The target is an anti-sigma factor antagonist from Streptomyces, possibly just one domain of the protein. The site combines a helix, two strands and nearby loops, and many of its side chains are charged. The binder is a nanobody, with three variable loops, CDR1 to CDR3, on a supporting framework. All structures and binding effects here are computed, not measured, and may be mistaken.

Target sequence: MPETTHTWPTPCSPARRVGGTTVLELRGEIDIRTAPFVAARLDALTSCPRPDLVLDLRGTTFIDCAGIGVLCRARNRVLARHGRLRLVSTDPRFPRILRAVHLADVFDVWTRLPETATGPVAVAG

Starting nanobody: QVQLVESGGGLVQVGGSLRLSCVVSGSISKIYYMGWYRQAPGKRREMVADIHEDGRAQYAGSVKGRFTISRDNAKKTSYLQMNNVKPEDTGVYYCRLTSYRNYWGQGTQVTVSS

Predicted complex (target, then binder):
């Protein structure tokens, strides 16, 4: 396996901004080892007023309770700031995981990017 | 304990208009978004429109310019005005609200006849 050039695991791509919507792609495993890095990134992206955030999970291969906790934290931050959080996932295991932890009715899960997130890249992050 | 009751569904001619209503009953302290989703036979449920408590609305591209969502925060009610309806608008329309959890209504049928 090729070694990455980063000094630690980076499960995130740079964020991109499409109009007023921020899109963050997550890749690989979101677990106890990587969750702190994702959480720090999401805290930064949800510190503005009315954050409009799309988390693209289609590149993730695994998520555990630590990863779910990070998503819950991000949702709470977004709602407190009058924003919105949408998740994108095509993995049928993801809705099953949410049901198993009684969160099936908490997240707004889409199977493709919302139209507001498909325009030209404006900002890299 | 929270119930969403849709009304206003039915048969409408192509090019016609229909207004859907959704009333929230029960004990709920905060409603961030109210919205409408629809599901045609054999298709996935898709978002049609939603509206934030501050009045900001979003629409699916397929309905933009034809449908208008509004809400009355005091009555905990949302409305979907459907104008210039097309055959592809046929389906079961579900009211949804976002609080600390998401809640769904049971759906109301809209059928667009040619």
């Amino acid at each position: 396996m090729p070694e990455t050039t980063h000094t630690w695991p980076t499960p995130c791509s740079p964020a991109r901004r499409v109009g007023g919507t921020t899109v963050l792609e997550l890749r690989g495993e979101i677990d106890i080892r990587t969750a702190p890095f994702v959480a720090a990134r999401l805290d930064a992206l949800t510190s503005c007023p009315r954050p409009d955030l799309v988390l693209d999970l289609r590149g993730t291969t695994f998520i555990d309770c630590a990863g779910i906790g990070v998503l819950c934290r991000a949702r709470n931050r977004v709602l407190a700031r009058h924003g919105r959080l949408r998740l994108v996932s095509t993995d049928p295991r993801f809705p099953r995981i949410l049901r198993a932890v009684h969160l099936a009715d908490v997240f707004d899960v889409w199977t493709r990017l919302p139209e507001t997130a498909t325009g030209p890249v404006a900002v890299a992050g | 304990q929270v119930q969403l009751v849709e009304s206003g569904g039915g048969l409408v001619q192509v090019g016609g208009s229909l207004r859907l209503s959704c009333v929230v009953s029960g004990s709920i302290s905060k409603i961030y978004y109210m919205g409408w989703y629809r599901q045609a036979p054999g298709k996935r449920r898709e978002m049609v429109a939603d509206i934030h408590e501050d009045g900001r609305a979003q629409y699916a591209g397929s309905v933009k310019g034809r449908f208008t969502i509004s809400r009355d925060n005091a009555k905990k009610t949302s409305y979907l005005q459907m104008n210039n309806v097309k055959p592809e608008d046929t389906g079961v329309y579900y009211c949804r609200l976002t609080s600390y959890r998401n809640y769904w209504g049971q759906g109301t049928q809209v059928t667009v006849s040619s």

Numbering runs sequentially along each chain rather than by an antibody scheme. Replacements are always in the nanobody, and each candidate is built on, and compared with, the best design so far.

## Leucine at 102

What does p.Asn102Leu do in CDR3, where asparagine hydrogen-bonds to the backbone of the target's Asp105 and Val106? The predicted effect is positive, and the replacement stays. Leucine keeps the backbone-to-backbone bond with the target's Asp105 and rests against its Asp108. That packing may outweigh the hydrogen bonds lost here and at the nanobody's Arg56 and Arg101.

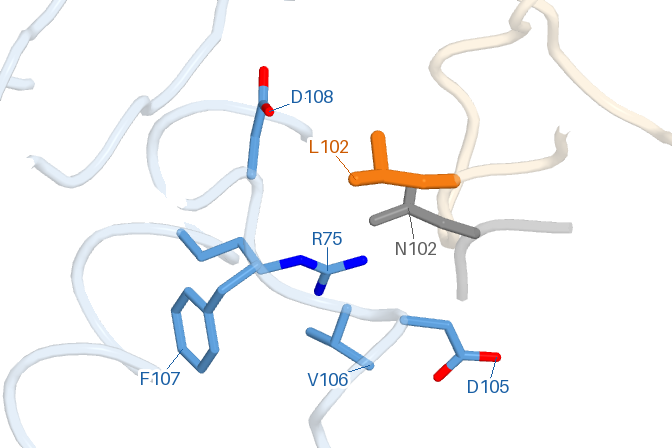
Around p.Asn102Leu, the old side chain is gray, the new one orange, and target residues, including Asp105, Val106 and Asp108, blue. The close-ups each come from a single predicted structure, whose polar contacts are dashed; only those that persist from model to model count as bonds in the text.

## Positions 33 and 99

Tyr33 in CDR1 lies against the target's Arg84, while Ser99 in CDR3 grazes its Arg75 and Leu79. How does p.Tyr33Glu + p.Ser99Tyr fare? Predicted affinity is much lower, and no reliable binding position emerges. Glutamate could in principle pair with arginine, but lost ring packing or added bulk at 99 may matter more.

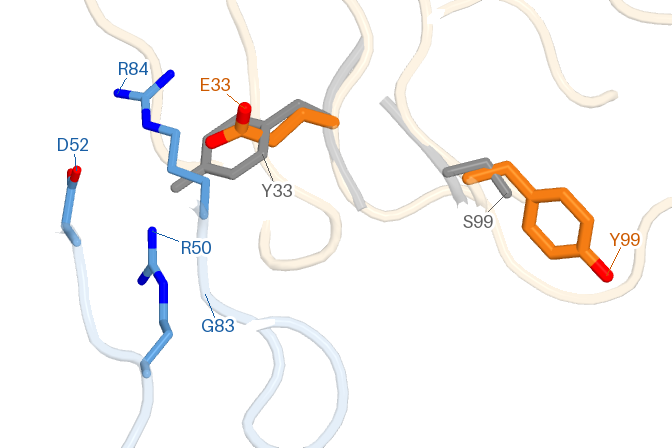
p.Tyr33Glu + p.Ser99Tyr, overlaid on the earlier pose, near the target's Gly83 and Arg84.

## Tryptophan at 58

What follows from p.Gln58Trp in CDR2, where glutamine hydrogen-bonds to the target's Arg84 and touches its Thr116? The change is computed to be strongly unfavorable. Tryptophan retains only the threonine contact, so in this setting it seems to give up a hydrogen bond without finding new packing.

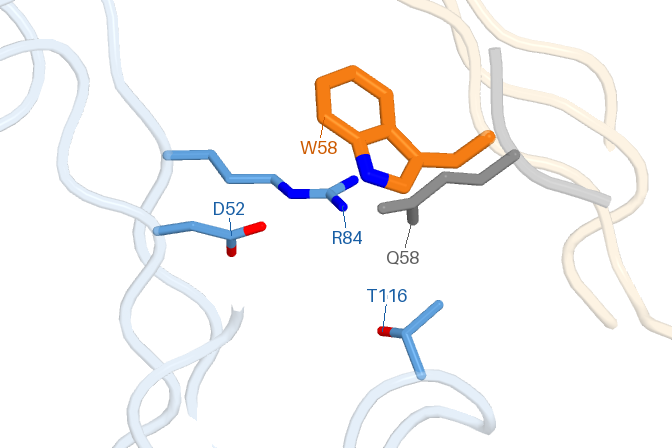
p.Gln58Trp beside the target's Asp52, Arg84 and Thr116.

## Positions 52 and 58

His52 in CDR2 hydrogen-bonds to the target's Arg50 and His82 backbone, and Gln58 to its Arg84. What happens with p.His52Asn + p.Gln58Phe? This candidate is far less likely to bind, by the model, and has no dependable placement. Phenylalanine cannot make glutamine's hydrogen bond and asparagine is smaller than histidine, so either could be responsible.

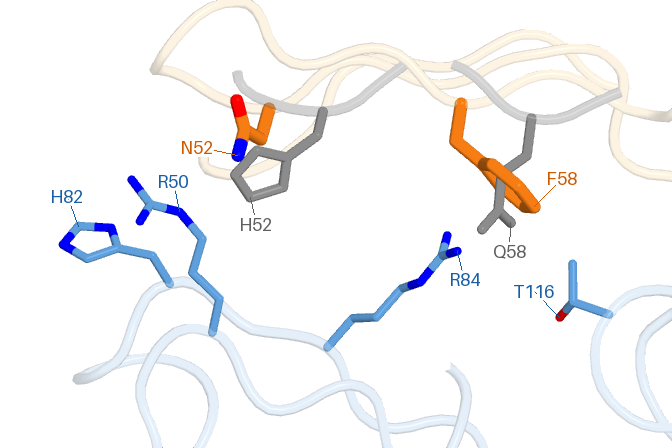
p.His52Asn + p.Gln58Phe with the target's Arg50, His82 and Arg84.

## Positions 52 and 56

How about p.His52Asn + p.Arg56Tyr? Both original residues lie against the target's Arg50, with Arg56 bringing two positive charges close together. The pair is predicted to impair binding severely. Tyrosine still packs there, but asparagine hardly reaches the target and makes neither of histidine's hydrogen bonds, which makes it the likelier culprit.

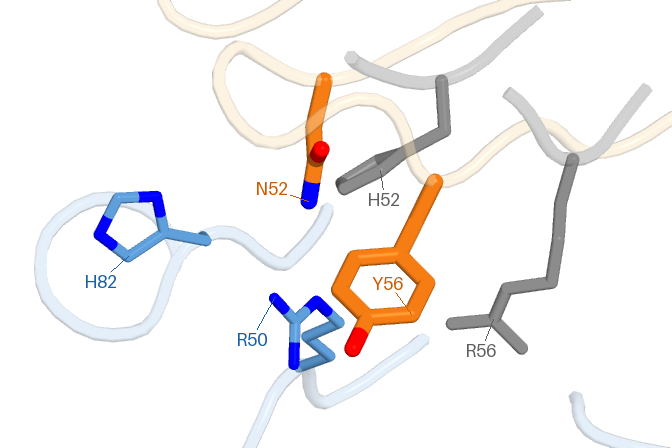
p.His52Asn + p.Arg56Tyr near the target's Arg50 and His82.

## Leucine at 33

What does p.Tyr33Leu do to the spot where tyrosine covers the target's Arg84? The predicted effect is strongly negative, with no trustworthy arrangement of the two proteins. With its present neighbors, position 33 may depend on the larger ring to reach the target.

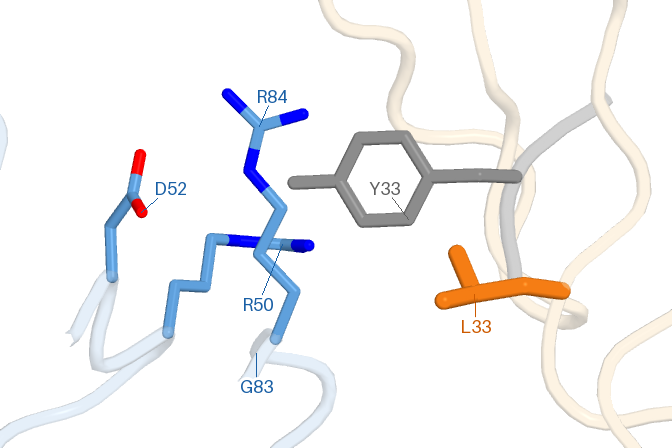
p.Tyr33Leu near the target's Gly83 and Arg84.

## Two glutamines

Tyr33 contacts the target's Arg84, and Asp54 in CDR2 forms a salt bridge with its Arg50. Where does p.Tyr33Gln + p.Asp54Gln lead? Predicted affinity falls a long way, and the placement is uncertain. A ring and a charge pair disappear together, so their costs cannot be separated.

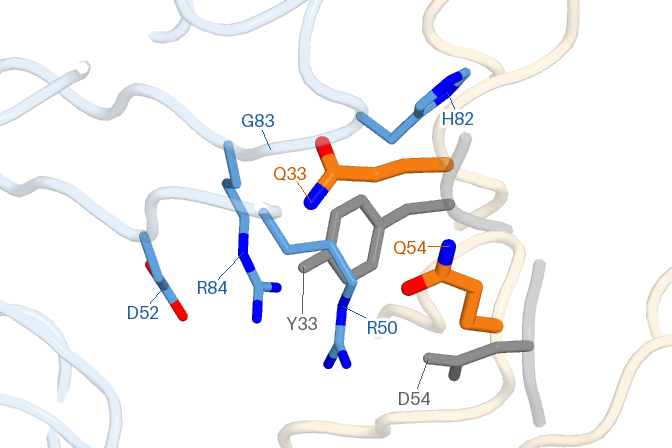
p.Tyr33Gln + p.Asp54Gln with the target's Arg50, His82 and Arg84.

## Positions 101 and 102

What comes of p.Arg101His + p.Leu102Ile in CDR3? Arg101 forms a salt bridge with the target's Asp105 and touches its Val106, while Leu102 leans on its Asp108. The result is computed to be very unfavorable. Isoleucine preserves leucine's contacts, but the shorter, mostly neutral histidine loses both the bridge and the valine contact, probably the main cost.

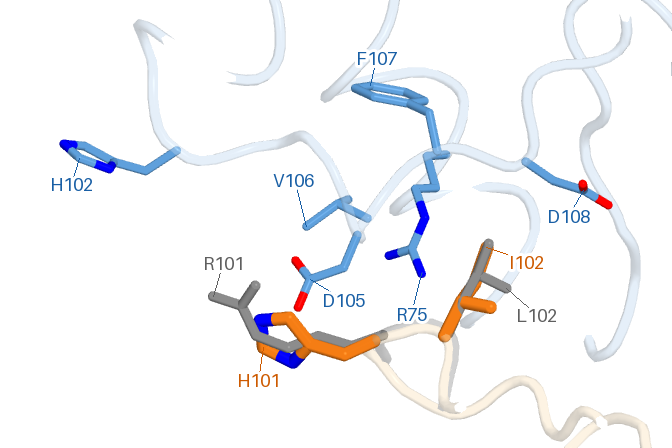
p.Arg101His + p.Leu102Ile beside the target's Asp105, Val106 and Asp108.

## Positions 32 and 56

Tyr32 in CDR1 touches the target's Leu79 and His82 and bonds to the leucine's backbone, while Arg56 faces its Arg50. What does p.Tyr32Asn + p.Arg56Tyr bring? Predicted affinity is higher, and both replacements carry forward.

Asn32 keeps the contact with the target's His82 and hydrogen-bonds to its Gly83 backbone, and the nanobody's Glu53 now also meets that histidine. Tyr56 packs on the target's Arg50 without charge repulsion. That relief plausibly helps, though neither replacement is tested alone.

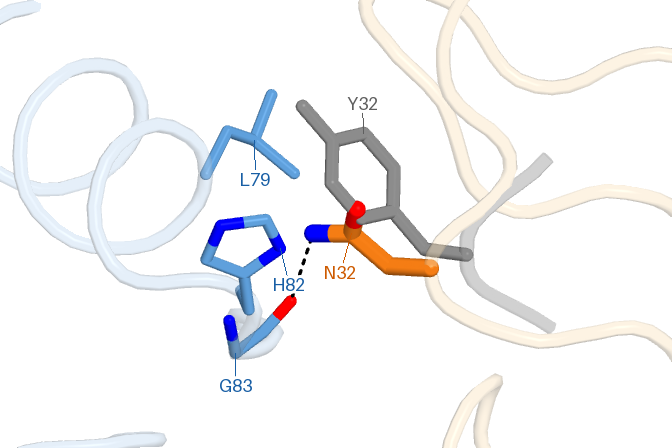
p.Tyr32Asn near the target's Leu79, His82 and Gly83.

## Positions 52 and 53

How does CDR2 respond to p.His52Pro + p.Glu53Ser? Both original residues hydrogen-bond to the target's His82, and His52 also touches its Arg50. The model finds this candidate much less likely to bind. Proline packs on that arginine, serine only brushes it, and the nanobody's Asp54 gains a backbone bond to it. Losing both links to the target's His82 may outweigh this.

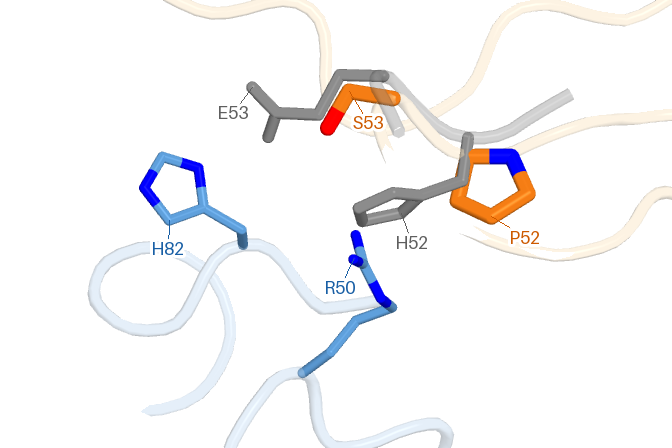
p.His52Pro + p.Glu53Ser with the target's Arg50 and His82.

## Proline and tryptophan

What about p.His52Pro + p.Gln58Trp, at the residues that hydrogen-bond to the target's His82 backbone and Arg84, respectively? Together they are predicted to improve binding, and both are kept.

The nanobody shifts position. Pro52 settles against the target's His82, and Trp58 against its Asp52 and Arg84. The nanobody's Asn32 and Tyr33 trade earlier contacts for packing on the target's Leu79. Both replacements appeared in losing candidates, so the new pose and changed neighbors may be what lets the broad tryptophan ring find a useful surface.

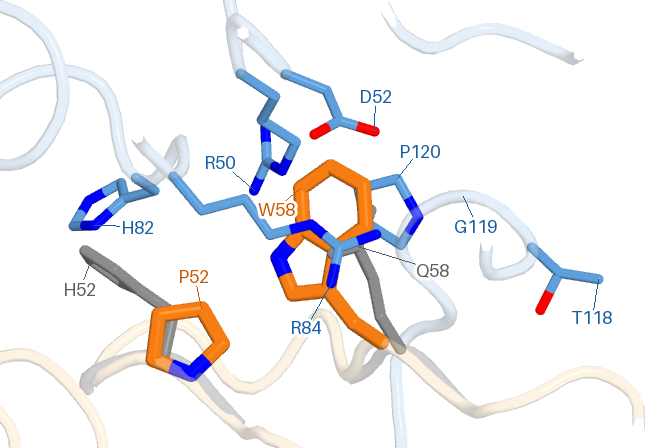
p.His52Pro + p.Gln58Trp near the target's Asp52, His82 and Arg84, with the old binder overlaid on the new pose.

## Glutamate at 30

Lys30 in CDR1 has no lasting contact with the target, so what does p.Lys30Glu do? Its predicted effect is sharply negative, leaving no reliable pose. Direct contacts do not explain this, though the charge reversal could alter the loop or the longer-range electrostatics.

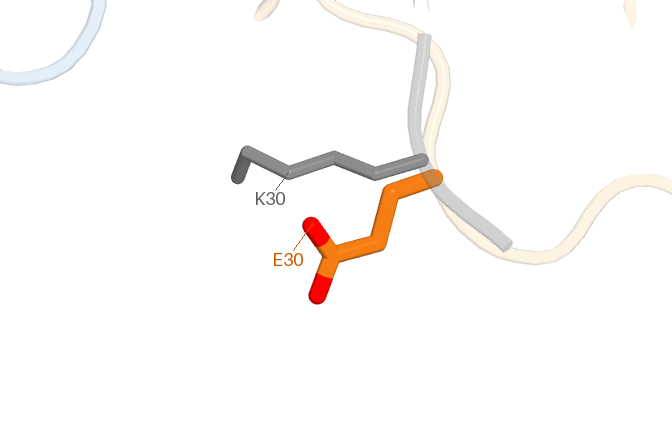
p.Lys30Glu overlaid on the earlier pose, with no target residue near enough to draw.

## Methionine at 54

What happens with p.Asp54Met, where aspartate pairs with the target's Arg50 and touches its His82? Predicted affinity is far lower, and the model cannot place the nanobody with confidence. Methionine is longer and uncharged, so it probably cannot stand in for this compact salt bridge.

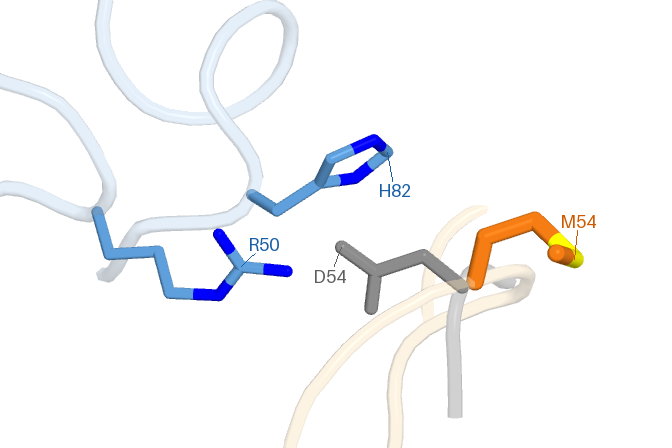
p.Asp54Met overlaid on the earlier pose, beside the target's Arg50 and His82.

## Positions 56 and 58

Tyr56 rests on the target's Arg50 and Pro120, and Trp58 on its Asp52 and Arg84. How does restoring the starting residues with p.Tyr56Arg + p.Trp58Gln turn out? It is computed to be unfavorable. The pose moves, and glutamine regains its bond to the target's Arg84, but Arg56 finds no stable partner. The two rings together appear to offer more than that bond.

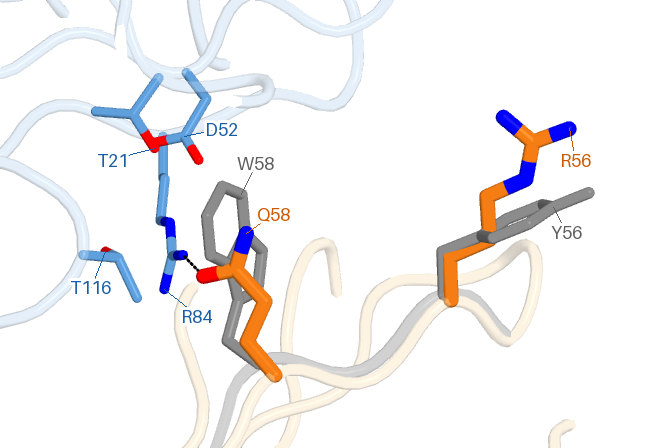
p.Tyr56Arg + p.Trp58Gln near the target's Asp52 and Arg84, with the old binder overlaid on the new pose.

## Position 33 revisited

Tyr33 now touches the target's Leu79 and Gly83 and bonds to the backbone of its His82 and Gly83. What does p.Tyr33Leu do here? This candidate is more likely to bind, by the model, and becomes the best design so far. Leucine packs on the target's Arg84, and the nanobody's Trp58 gains contact with the target's Gly83. The same replacement fared badly earlier, which suggests that a smaller side chain suits this position only once its surroundings have changed.

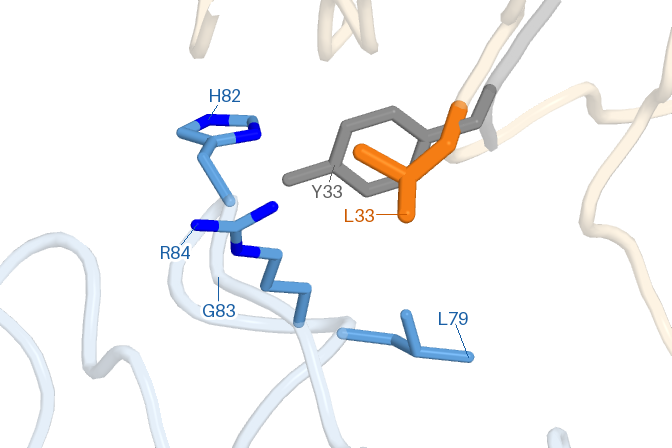
p.Tyr33Leu with the target's Leu79, His82, Gly83 and Arg84.

## Histidine at 96

Arg96 in CDR3 makes a salt bridge with the target's Asp108. What is the effect of p.Arg96His? It is predicted to impair binding greatly, with no convincing pose. Histidine likely lacks both the reach and the steady positive charge to hold that aspartate.

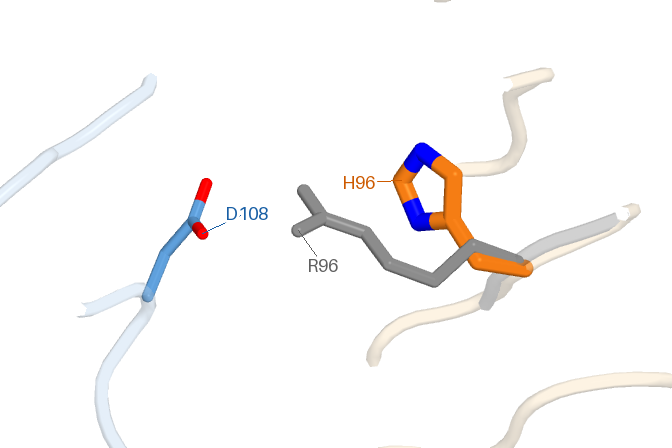
p.Arg96His overlaid on the earlier pose, beside the target's Asp108.

## Positions 54 and 58

Asp54 pairs with the target's Arg50, and Trp58 spans its Asp52, Gly83 and Arg84. How does the chemically conservative p.Asp54Glu + p.Trp58Tyr fare? The predicted effect is strongly negative, and the placement is unreliable. Charge and aromatic character survive, so the longer acid, the smaller ring or both may spoil the fit.

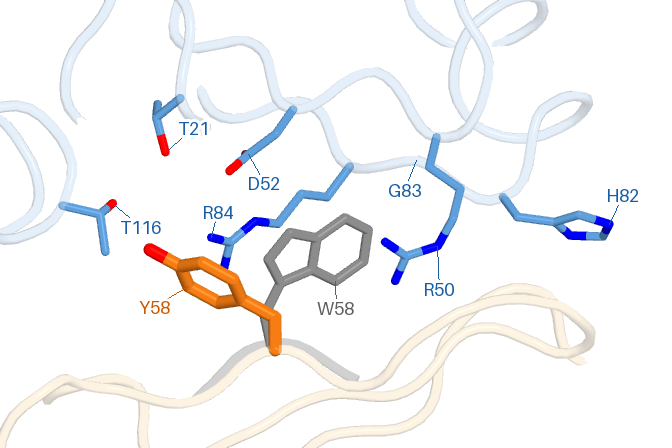
p.Trp58Tyr overlaid on the earlier pose, near the target's Asp52, Gly83 and Arg84.

## What the predictions favor

The best design overall carries p.Tyr32Asn + p.Tyr33Leu + p.His52Pro + p.Arg56Tyr + p.Gln58Trp + p.Asn102Leu. Its predicted binding is far better than the starting nanobody's, and its interface is modelled with confidence.

Final sequence: QVQLVESGGGLVQVGGSLRLSCVVSGSISKINLMGWYRQAPGKRREMVADIPEDGYAWYAGSVKGRFTISRDNAKKTSYLQMNNVKPEDTGVYYCRLTSYRLYWGQGTQVTVSS

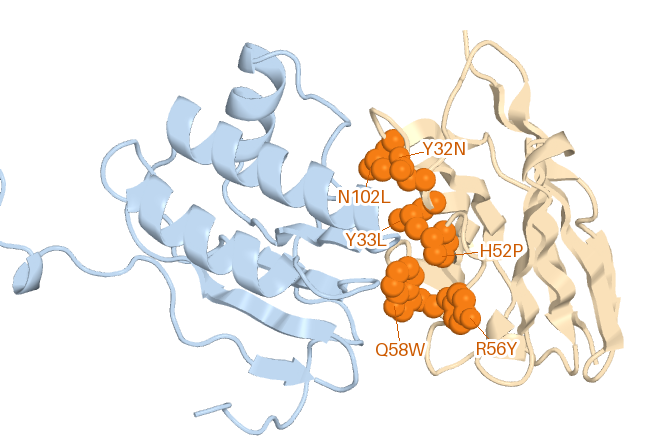
The final complex, with the target pale blue, the binder pale orange and the side chains that differ from the start as orange spheres.

The predictions favor three salt bridges: the nanobody's Asp54 to the target's Arg50, Arg96 to its Asp108, and Arg101 to its Asp105. Every candidate that changes one fares much worse, although only positions 54 and 96 are tested alone.

Around these, the model prefers close packing. Tyr56 lies on the target's Arg50, Trp58 across its Asp52, Gly83 and Arg84, and Leu102 on its Asp105 and Asp108. The smaller Asn32, Leu33 and Pro52 meet the target's Leu79, Arg84 and His82, respectively. These choices work as a set, since Leu33 and Trp58 are each predicted to hurt in an earlier setting.

The predictions argue against swapping the bridging arginines for histidine, replacing Asp54, reversing the charge of Lys30 and, more tentatively, placing asparagine at 52 or a positive side chain opposite the target's Arg50.